# Designing a minibinder against a DUF2190 family protein

The target is a DUF2190 family protein from Oecophyllibacter saccharovorans.

Target sequence: MAVTPLSLQPGLALQQGLQTVFTAPGGTTVVTSGVAANSADSITTLSVSVTRAGGQAVFLIPARQVATMGTDLLPELSGLVLNKGDVLSAGGAGLQLVLNGYSLS

Starting binder sequence: SNNSFASLSPEAQDLIFAVIDEALQKGLSDKEAADLFFQRMREKGFSDDTIRRAKRFFKEFLRALKEAYDNQ

Computed backbone of the complex, before any changes:
Amino acid sequence: MAVTPLSLQPGLALQQGLQTVFTAPGGTTVVTSGVAANSADSITTLSVSVTRAGGQAVFLIPARQVATMGTDLLPELSGLVLNKGDVLSAGGAGLQLVLNGYSLS
Amino acid sequence: SNNSFASLSPEAQDLIFAVIDEALQKGLSDKEAADLFFQRMREKGFSDDTIRRAKRFFKEFLRALKEAYDNQ
Repeated sequence: MAVTPLSLQPGLALQQGLQTVFTAPGGTTVVTSGVAANSADSITTLSVSVTRAGGQAVFLIPARQVATMGTDLLPELSGLVLNKGDVLSAGGAGLQLVLNGYSLS
Repeated sequence: SNNSFASLSPEAQDLIFAVIDEALQKGLSDKEAADLFFQRMREKGFSDDTIRRAKRFFKEFLRALKEAYDNQ
């Protein structure tokens, strides 16, 4: 079995509404860390949800403010297991998002 | 922060997942997997403090993966 560190989302400027930021490929993915950084000069609200294949979206972070020049380390995402077709979505106008994990295939 | 997985060195992160992979492949019990993890961390020369911090993530991630696989 191959175990590989994986850049799940290497970098994305988020919009206000939820948008897909990662769709899990085959095998198994574990989210291990991430950053949502606010380089804007105003407070931005972060939202993150997961949608299992064939299921409904579930909020992991319904709404959390990120201060100007602040960062959020997304502790809720650590250890999240994703199977093929599971989708992470995030929103927050002006935030930059990075996600990391491991792939087990 | 020191409490995040990202604060562990890349070598510790890789070792956590390498041992998780072995434990899943061999069907190790939670105790067997934890003993193997401790042994491998000590063999690589990690400090007791680093092993203690890494153990929490090892146990958490192993249980999450076992549950995910058992539900398939």

All structures and effects on binding described here are computed predictions, presumably reasonable guesses, and none has been measured.

## 1. Glu60Arg

The first variant carries Glu60Arg, in helix 3 of the binder, and its predicted effect is positive. Glu60 only grazes target Ser78 and Gly79, whereas Arg60 forms a hydrogen bond with Ser78. The longer side chain, tipped with several hydrogen bond donors, probably reaches this target loop more easily. This variant becomes the parent sequence, on which further mutations are made.

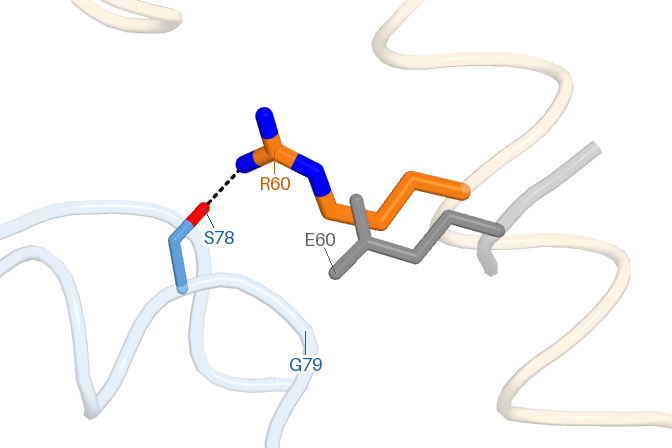
Glu60Arg beside target Ser78 and Gly79, with the old side chain in gray, the new one in orange and target residues in blue. In every panel, a dashed line is a polar contact in that particular model; the description keeps to bonds found in a majority of the models.

## 2. Gln13Met

With Gln13Met, in helix 1, the binder ranks far worse than the parent sequence. Gln13 rests against target Tyr102, but the methionine variant has no reliably predicted position on the target. Methionine is similar in length and lacks the amide, so polarity may matter here, although the contacts do not establish why. Gln13 stays.

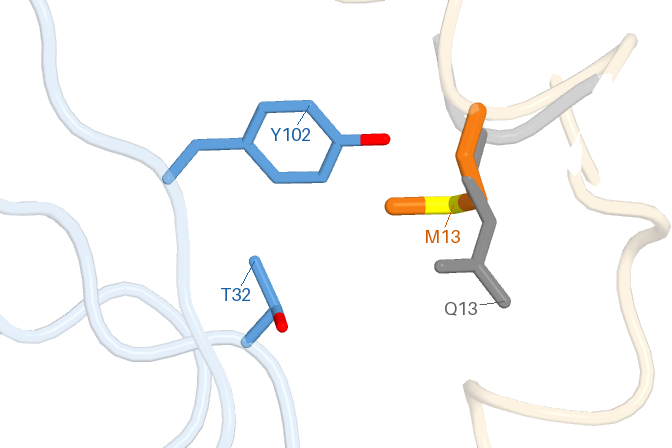
Gln13Met near target Thr32 and Tyr102, with the variant laid onto the parent's pose.

## 3. Asp14Glu

Asp14Glu lengthens an acidic side chain in helix 1, and the predicted effect is strongly negative. Asp14 makes hydrogen bonds to target Tyr102, including one involving the backbone, while Glu14 hardly meets that residue. Since the charge is unchanged, the likely cause is geometry: one extra methylene group carries the carboxylate out of position. The mutation is discarded.

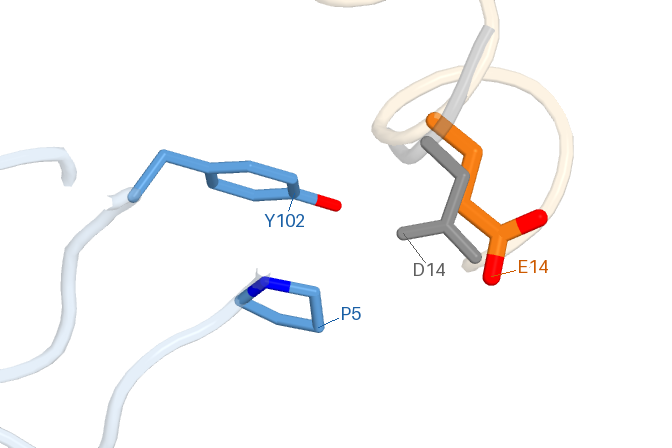
Asp14Glu with target Pro5 and Tyr102.

## 4. Tyr69Trp

Placing Tyr69Trp in helix 3 gives a variant that ranks worse. Tyr69 both hydrogen bonds to target Thr28 and packs against it. Tryptophan keeps a hydrogen bond but loses the packing, suggesting that its larger ring fits this loop less well. A contact gained between binder Gln25 and target Met1 does not make up the difference, and Tyr69 is retained.

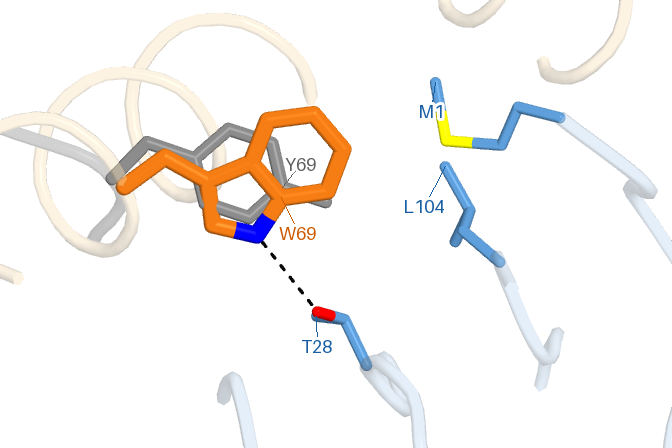
Tyr69Trp with target Met1, Thr28 and Leu104.

## 5. Leu65Phe

For Leu65Phe, also in helix 3, the predicted effect is positive. Leu65 lies against target Val30 and Val81. Phe65 keeps Val30, leaves Val81 and reaches Val3, Thr28, Ser103 and Leu104 of the target. Its broad, nonpolar ring seems well suited to spanning this largely hydrophobic strand surface.

The binder also shifts as a whole. Its Phe5 now packs against target Ser78 and Gly79, and its Ala6 makes a backbone hydrogen bond to Ser78. In exchange, target Tyr102 loses its packing with binder Phe5 and Gln13 and its backbone hydrogen bond with Asp14. The gain may therefore reflect the new pose as well as the ring itself. Phe65 joins Arg60 in the parent sequence.

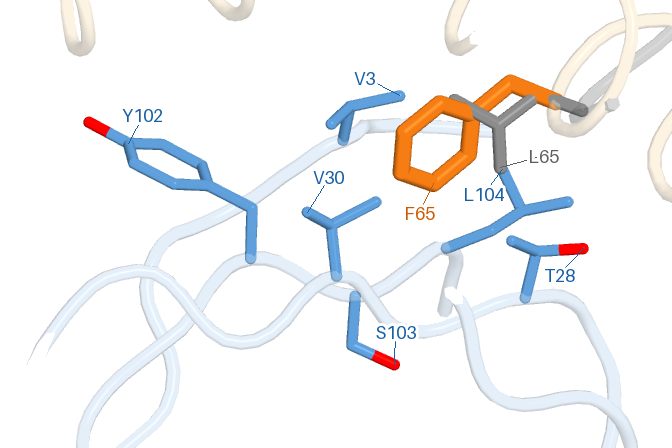
Leu65Phe among target Val3, Thr28, Val30, Tyr102, Ser103 and Leu104, with the old binder laid onto the new pose.

## 6. Ala68Asp

One turn further along helix 3, Ala68Asp ranks better than the parent sequence. In the shifted pose, Ala68 packs against target Gly27. Asp68 instead hydrogen bonds to both the backbone and the side chain of target Thr28, and packs against Thr28 and Leu104. A short carboxylate can accept hydrogen bonds from a loop in a way that a methyl group cannot, which probably outweighs the loss of binder Ala64's backbone hydrogen bond to Thr28. Asp68 is carried forward with Arg60 and Phe65.

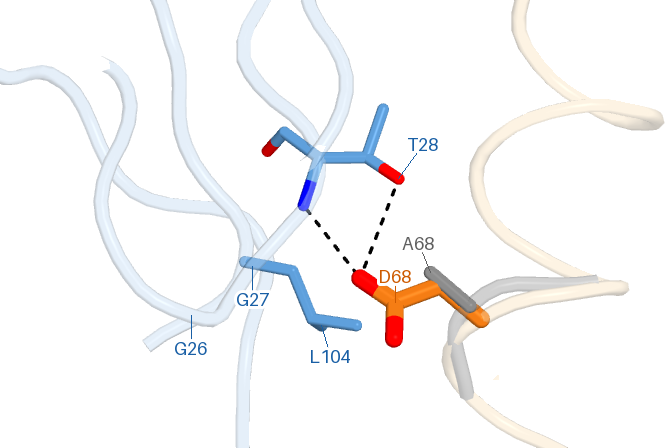
Ala68Asp with target Gly26, Gly27, Thr28 and Leu104.

## 7. Phe17Leu

The predicted effect of Phe17Leu, in helix 1, is about neutral. Phe17 covers target Val3, Val30, Thr32 and Tyr102, while leucine packs against Tyr102 alone. The contacts do not explain why so much packing can be lost at so little cost; perhaps a sizeable hydrophobic side chain is enough here. With no clear gain, the parent sequence keeps Phe17.

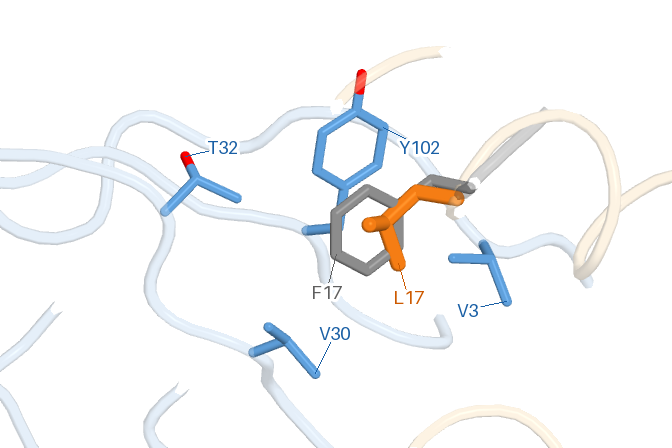
Phe17Leu with target Val3, Val30, Thr32 and Tyr102.

## 8. Leu24Ala

Leu24Ala trims a side chain in helix 1, and the variant ranks far worse. Leu24 makes only glancing contact with target Val3, yet with alanine the binder can no longer be placed with confidence. So small a contact hardly accounts for the result. Leucine may instead support the binder's own helix packing or its neighbors at the interface. It remains in place.

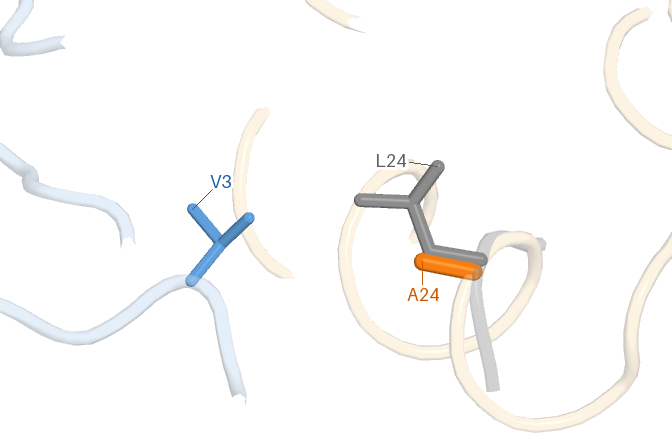
Leu24Ala near target Val3, with the variant laid onto the parent's pose.

## 9. Phe61Thr

In helix 3, Phe61Thr has a large negative predicted effect. Phe61 packs against target Val30, Gly79 and Val81, where glycine's lack of a side chain presumably leaves room for a ring. The small, polar threonine merely brushes Val30. The pose shifts too, and binder Ala6 loses both its packing on target Pro75 and its backbone hydrogen bond to Ser78. Phe61 appears to steady the wider interface and is kept.

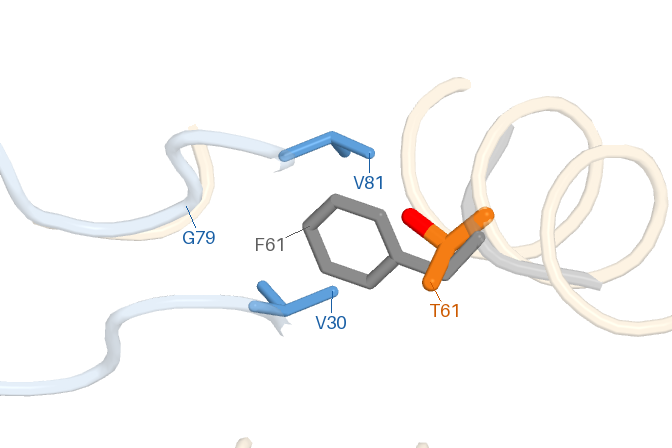
Phe61Thr with target Val30, Gly79 and Val81.

## 10. Asp21Glu

The variant with Asp21Glu, in helix 1, ranks worse. Both acids pack against target Ala2 and Val3 and hydrogen bond to the backbone of Val3, so the local contacts offer no explanation. Elsewhere, binder Phe65 loses its contact with target Ser103. The longer side chain may preserve its own hydrogen bond at the price of a less snug fit nearby. The parent sequence is unchanged.

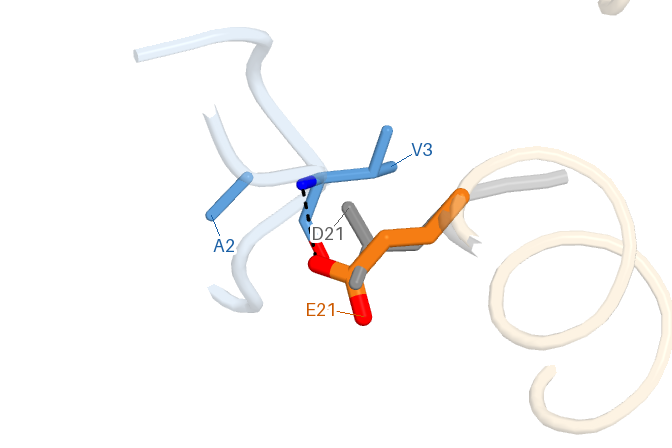
Asp21Glu with target Ala2 and Val3.

## 11. Phe65Leu

Phe65Leu restores the starting residue at this helix 3 position, and the predicted effect is strongly negative. Phe65 spans target Val3, Thr28, Val30, Ser103 and Leu104; with leucine, no dependable pose emerges. Leucine did support a pose when binder position 68 was alanine, so Asp68 may depend on the arrangement that the phenyl ring sets up. A residue's value can change with its neighbors. Phe65 stays.

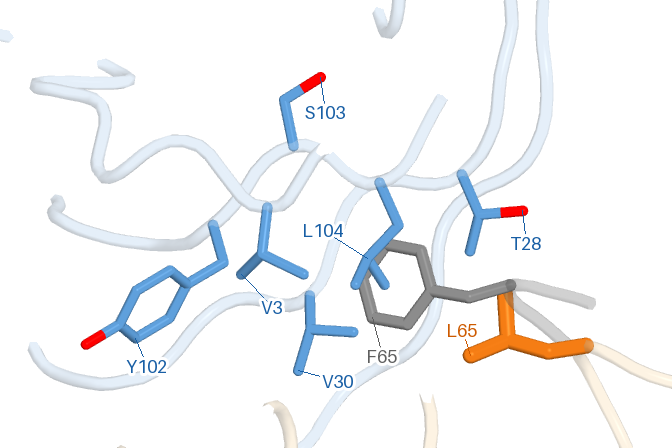
Phe65Leu with target Val3, Thr28, Val30, Tyr102, Ser103 and Leu104.

## 12. Asp68Tyr

Introducing Asp68Tyr into helix 3 makes the binder rank far worse. Asp68 holds target Thr28 through backbone and side-chain hydrogen bonds and packs against Leu104, whereas the tyrosine variant's placement is uncertain. Tyrosine can form hydrogen bonds, but its hydroxyl lies beyond a bulky ring that probably cannot fit so close to the target loop. The mutation is dropped.

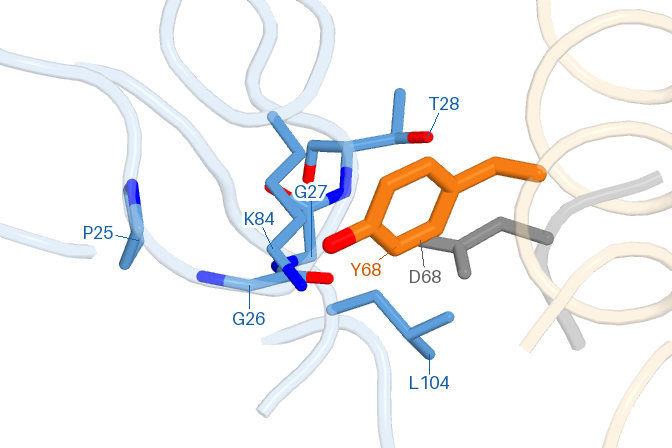
Asp68Tyr near the target's Pro25 to Thr28 stretch, Lys84 and Leu104, with the variant laid onto the parent's pose.

## 13. Asp21Lys

Asp21Lys reverses a charge in helix 1, with a negative predicted effect. Lysine still packs against target Val3 but gives up aspartate's contact with Ala2 and its hydrogen bond to the Val3 backbone. Binder Gln25 also loses its hydrogen bond to the backbone of target Met1. Lysine's amine cannot accept a hydrogen bond, and since glutamate also ranks worse, short reach probably matters as well. Asp21 is retained.

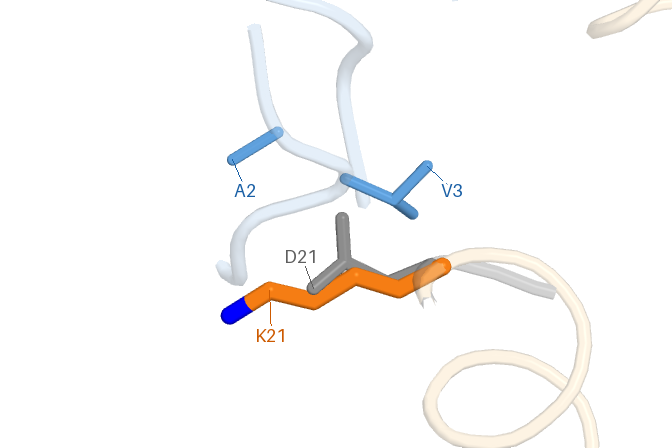
Asp21Lys with target Ala2 and Val3.

## 14. Phe17Glu

The helix 1 mutation Phe17Glu ranks far worse than the parent sequence. The ring's contacts with target Val3, Val30, Thr32 and Tyr102 give way to a complex that cannot be modelled with confidence. Burying a carboxylate against this mostly nonpolar patch would cost it favorable interactions with water. Given that leucine is tolerated, hydrophobicity seems more important here than aromaticity. Phe17 remains.

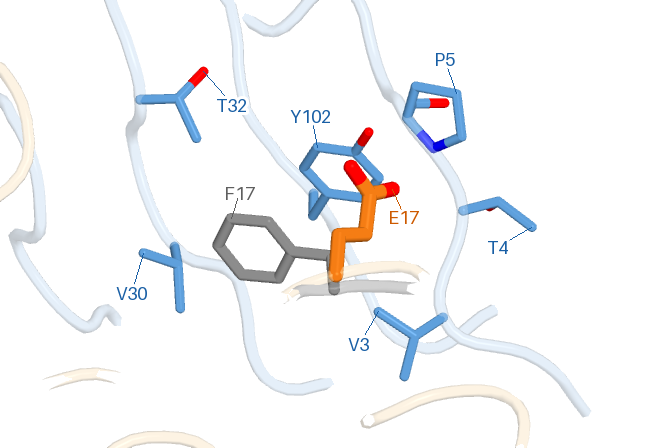
Phe17Glu near target Val3, Thr4, Pro5, Val30, Thr32 and Tyr102, with the variant laid onto the parent's pose.

## 15. Phe61His

For Phe61His, in helix 3, the predicted effect is large and negative. Phenylalanine lies across target Val30, Gly79 and Val81, but histidine yields no trustworthy pose. Imidazole is aromatic, though smaller and much more polar than a phenyl ring. Together with the threonine variant, this suggests that the site needs a large nonpolar surface. The parent sequence keeps Phe61.

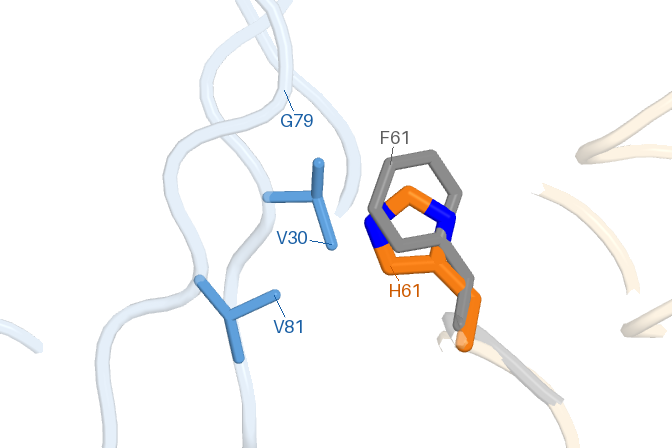
Phe61His near target Val30, Gly79 and Val81, with the variant laid onto the parent's pose.

## 16. Ile20Leu

Ile20Leu exchanges one isomer for another in helix 1, and the variant ranks worse. Ile20 just reaches target Val3, while Leu20 has no consistent contact with the target. Binder Phe65 also loses its packing against target Ser103. Moving the side-chain branch may alter how the binder's helices fit together and present that ring. Ile20 is kept.

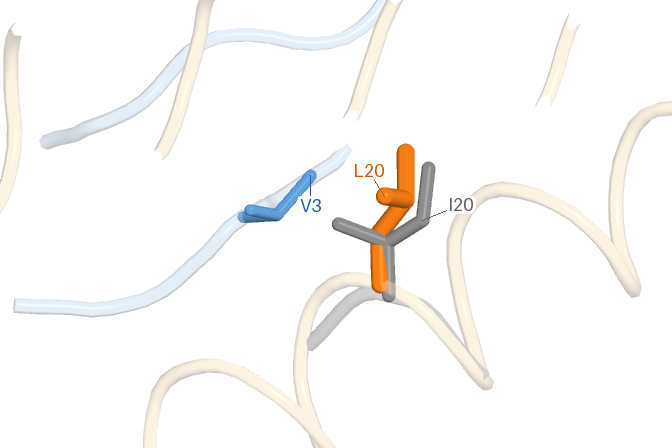
Ile20Leu near target Val3.

## 17. Gln72Met

At the binder's C-terminal residue, just beyond helix 3, Gln72Met has a negative predicted effect. Gln72 packs against target Met1, and methionine keeps that contact while adding target Leu104. Binder Ala64 also regains its backbone hydrogen bond to target Thr28, and Asp68 packs against target Gly27. These gains leave the outcome unexplained and show that more contacts need not mean a better design. Gln72 stays.

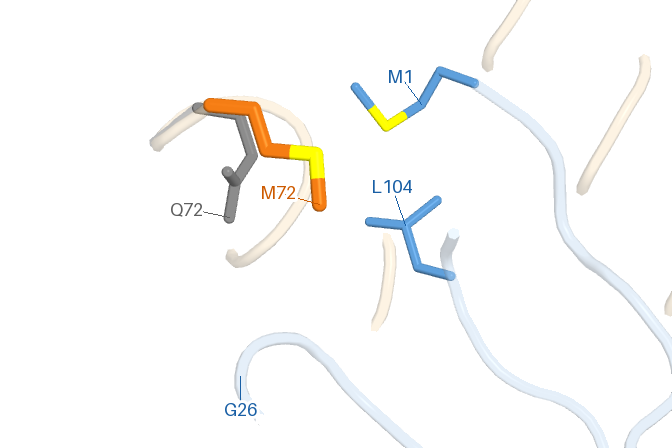
Gln72Met with target Met1, Gly26 and Leu104.

## 18. Phe65Tyr

With Phe65Tyr, which adds a hydroxyl to a ring in helix 3, the binder ranks far worse. Phe65 nestles among target Val3, Thr28, Val30, Ser103 and Leu104, whereas the tyrosine variant has no convincing pose. The hydroxyl may clash or be buried without a partner. As leucine also ranks worse, the site seems to favor both the size and the nonpolar character of phenylalanine. The mutation is not adopted.

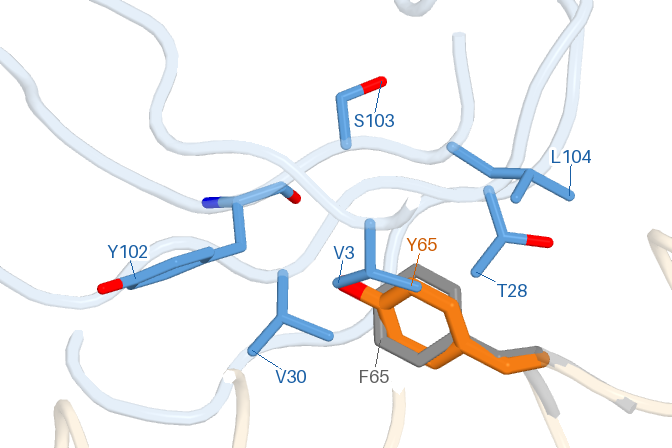
Phe65Tyr near target Val3, Thr28, Val30, Tyr102, Ser103 and Leu104, with the variant laid onto the parent's pose.

## The final design and what the target favors

The best design combines Glu60Arg, Leu65Phe and Ala68Asp. It ranks far better than the starting binder, and its interface is predicted with confidence.

Final binder sequence: SNNSFASLSPEAQDLIFAVIDEALQKGLSDKEAADLFFQRMREKGFSDDTIRRAKRFFKRFLRAFKEDYDNQ

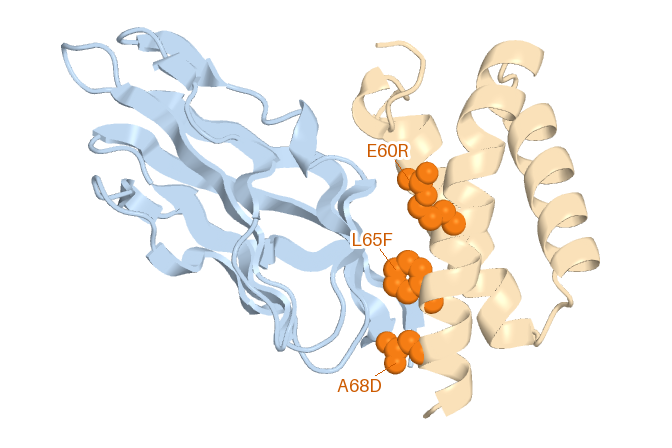
The whole final complex, with the target in pale blue, the binder in pale orange and side chains that differ from the start as orange spheres.

The predictions favor a hydrophobic center laid across the target's strands. Binder Phe61 covers target Val30, Gly79 and Val81, while binder Phe65 spans the surface from target Val3 and Val30 to Leu104. Phenylalanine is the best residue tried at both positions. Binder position 17, facing target Tyr102, accepts either phenylalanine or leucine.

Around this center, the predictions favor short hydrogen bond acceptors: binder Asp14 for target Tyr102, Asp21 for the target's Val3 backbone, and Asp68 for target Thr28. Arginine is preferred to glutamate at binder position 60, although its hydrogen bond to target Ser78 is not among the final contacts. Binder Gln13, Ile20, Leu24, Tyr69 and Gln72 each rank better than the one replacement tried, even where direct contact is slight.

The changes predicted to be best avoided are polar or charged groups at binder positions 17, 61 and 65, smaller side chains at 24, 61 and 65, longer ones at 14 and 21, and a bulky ring at 68.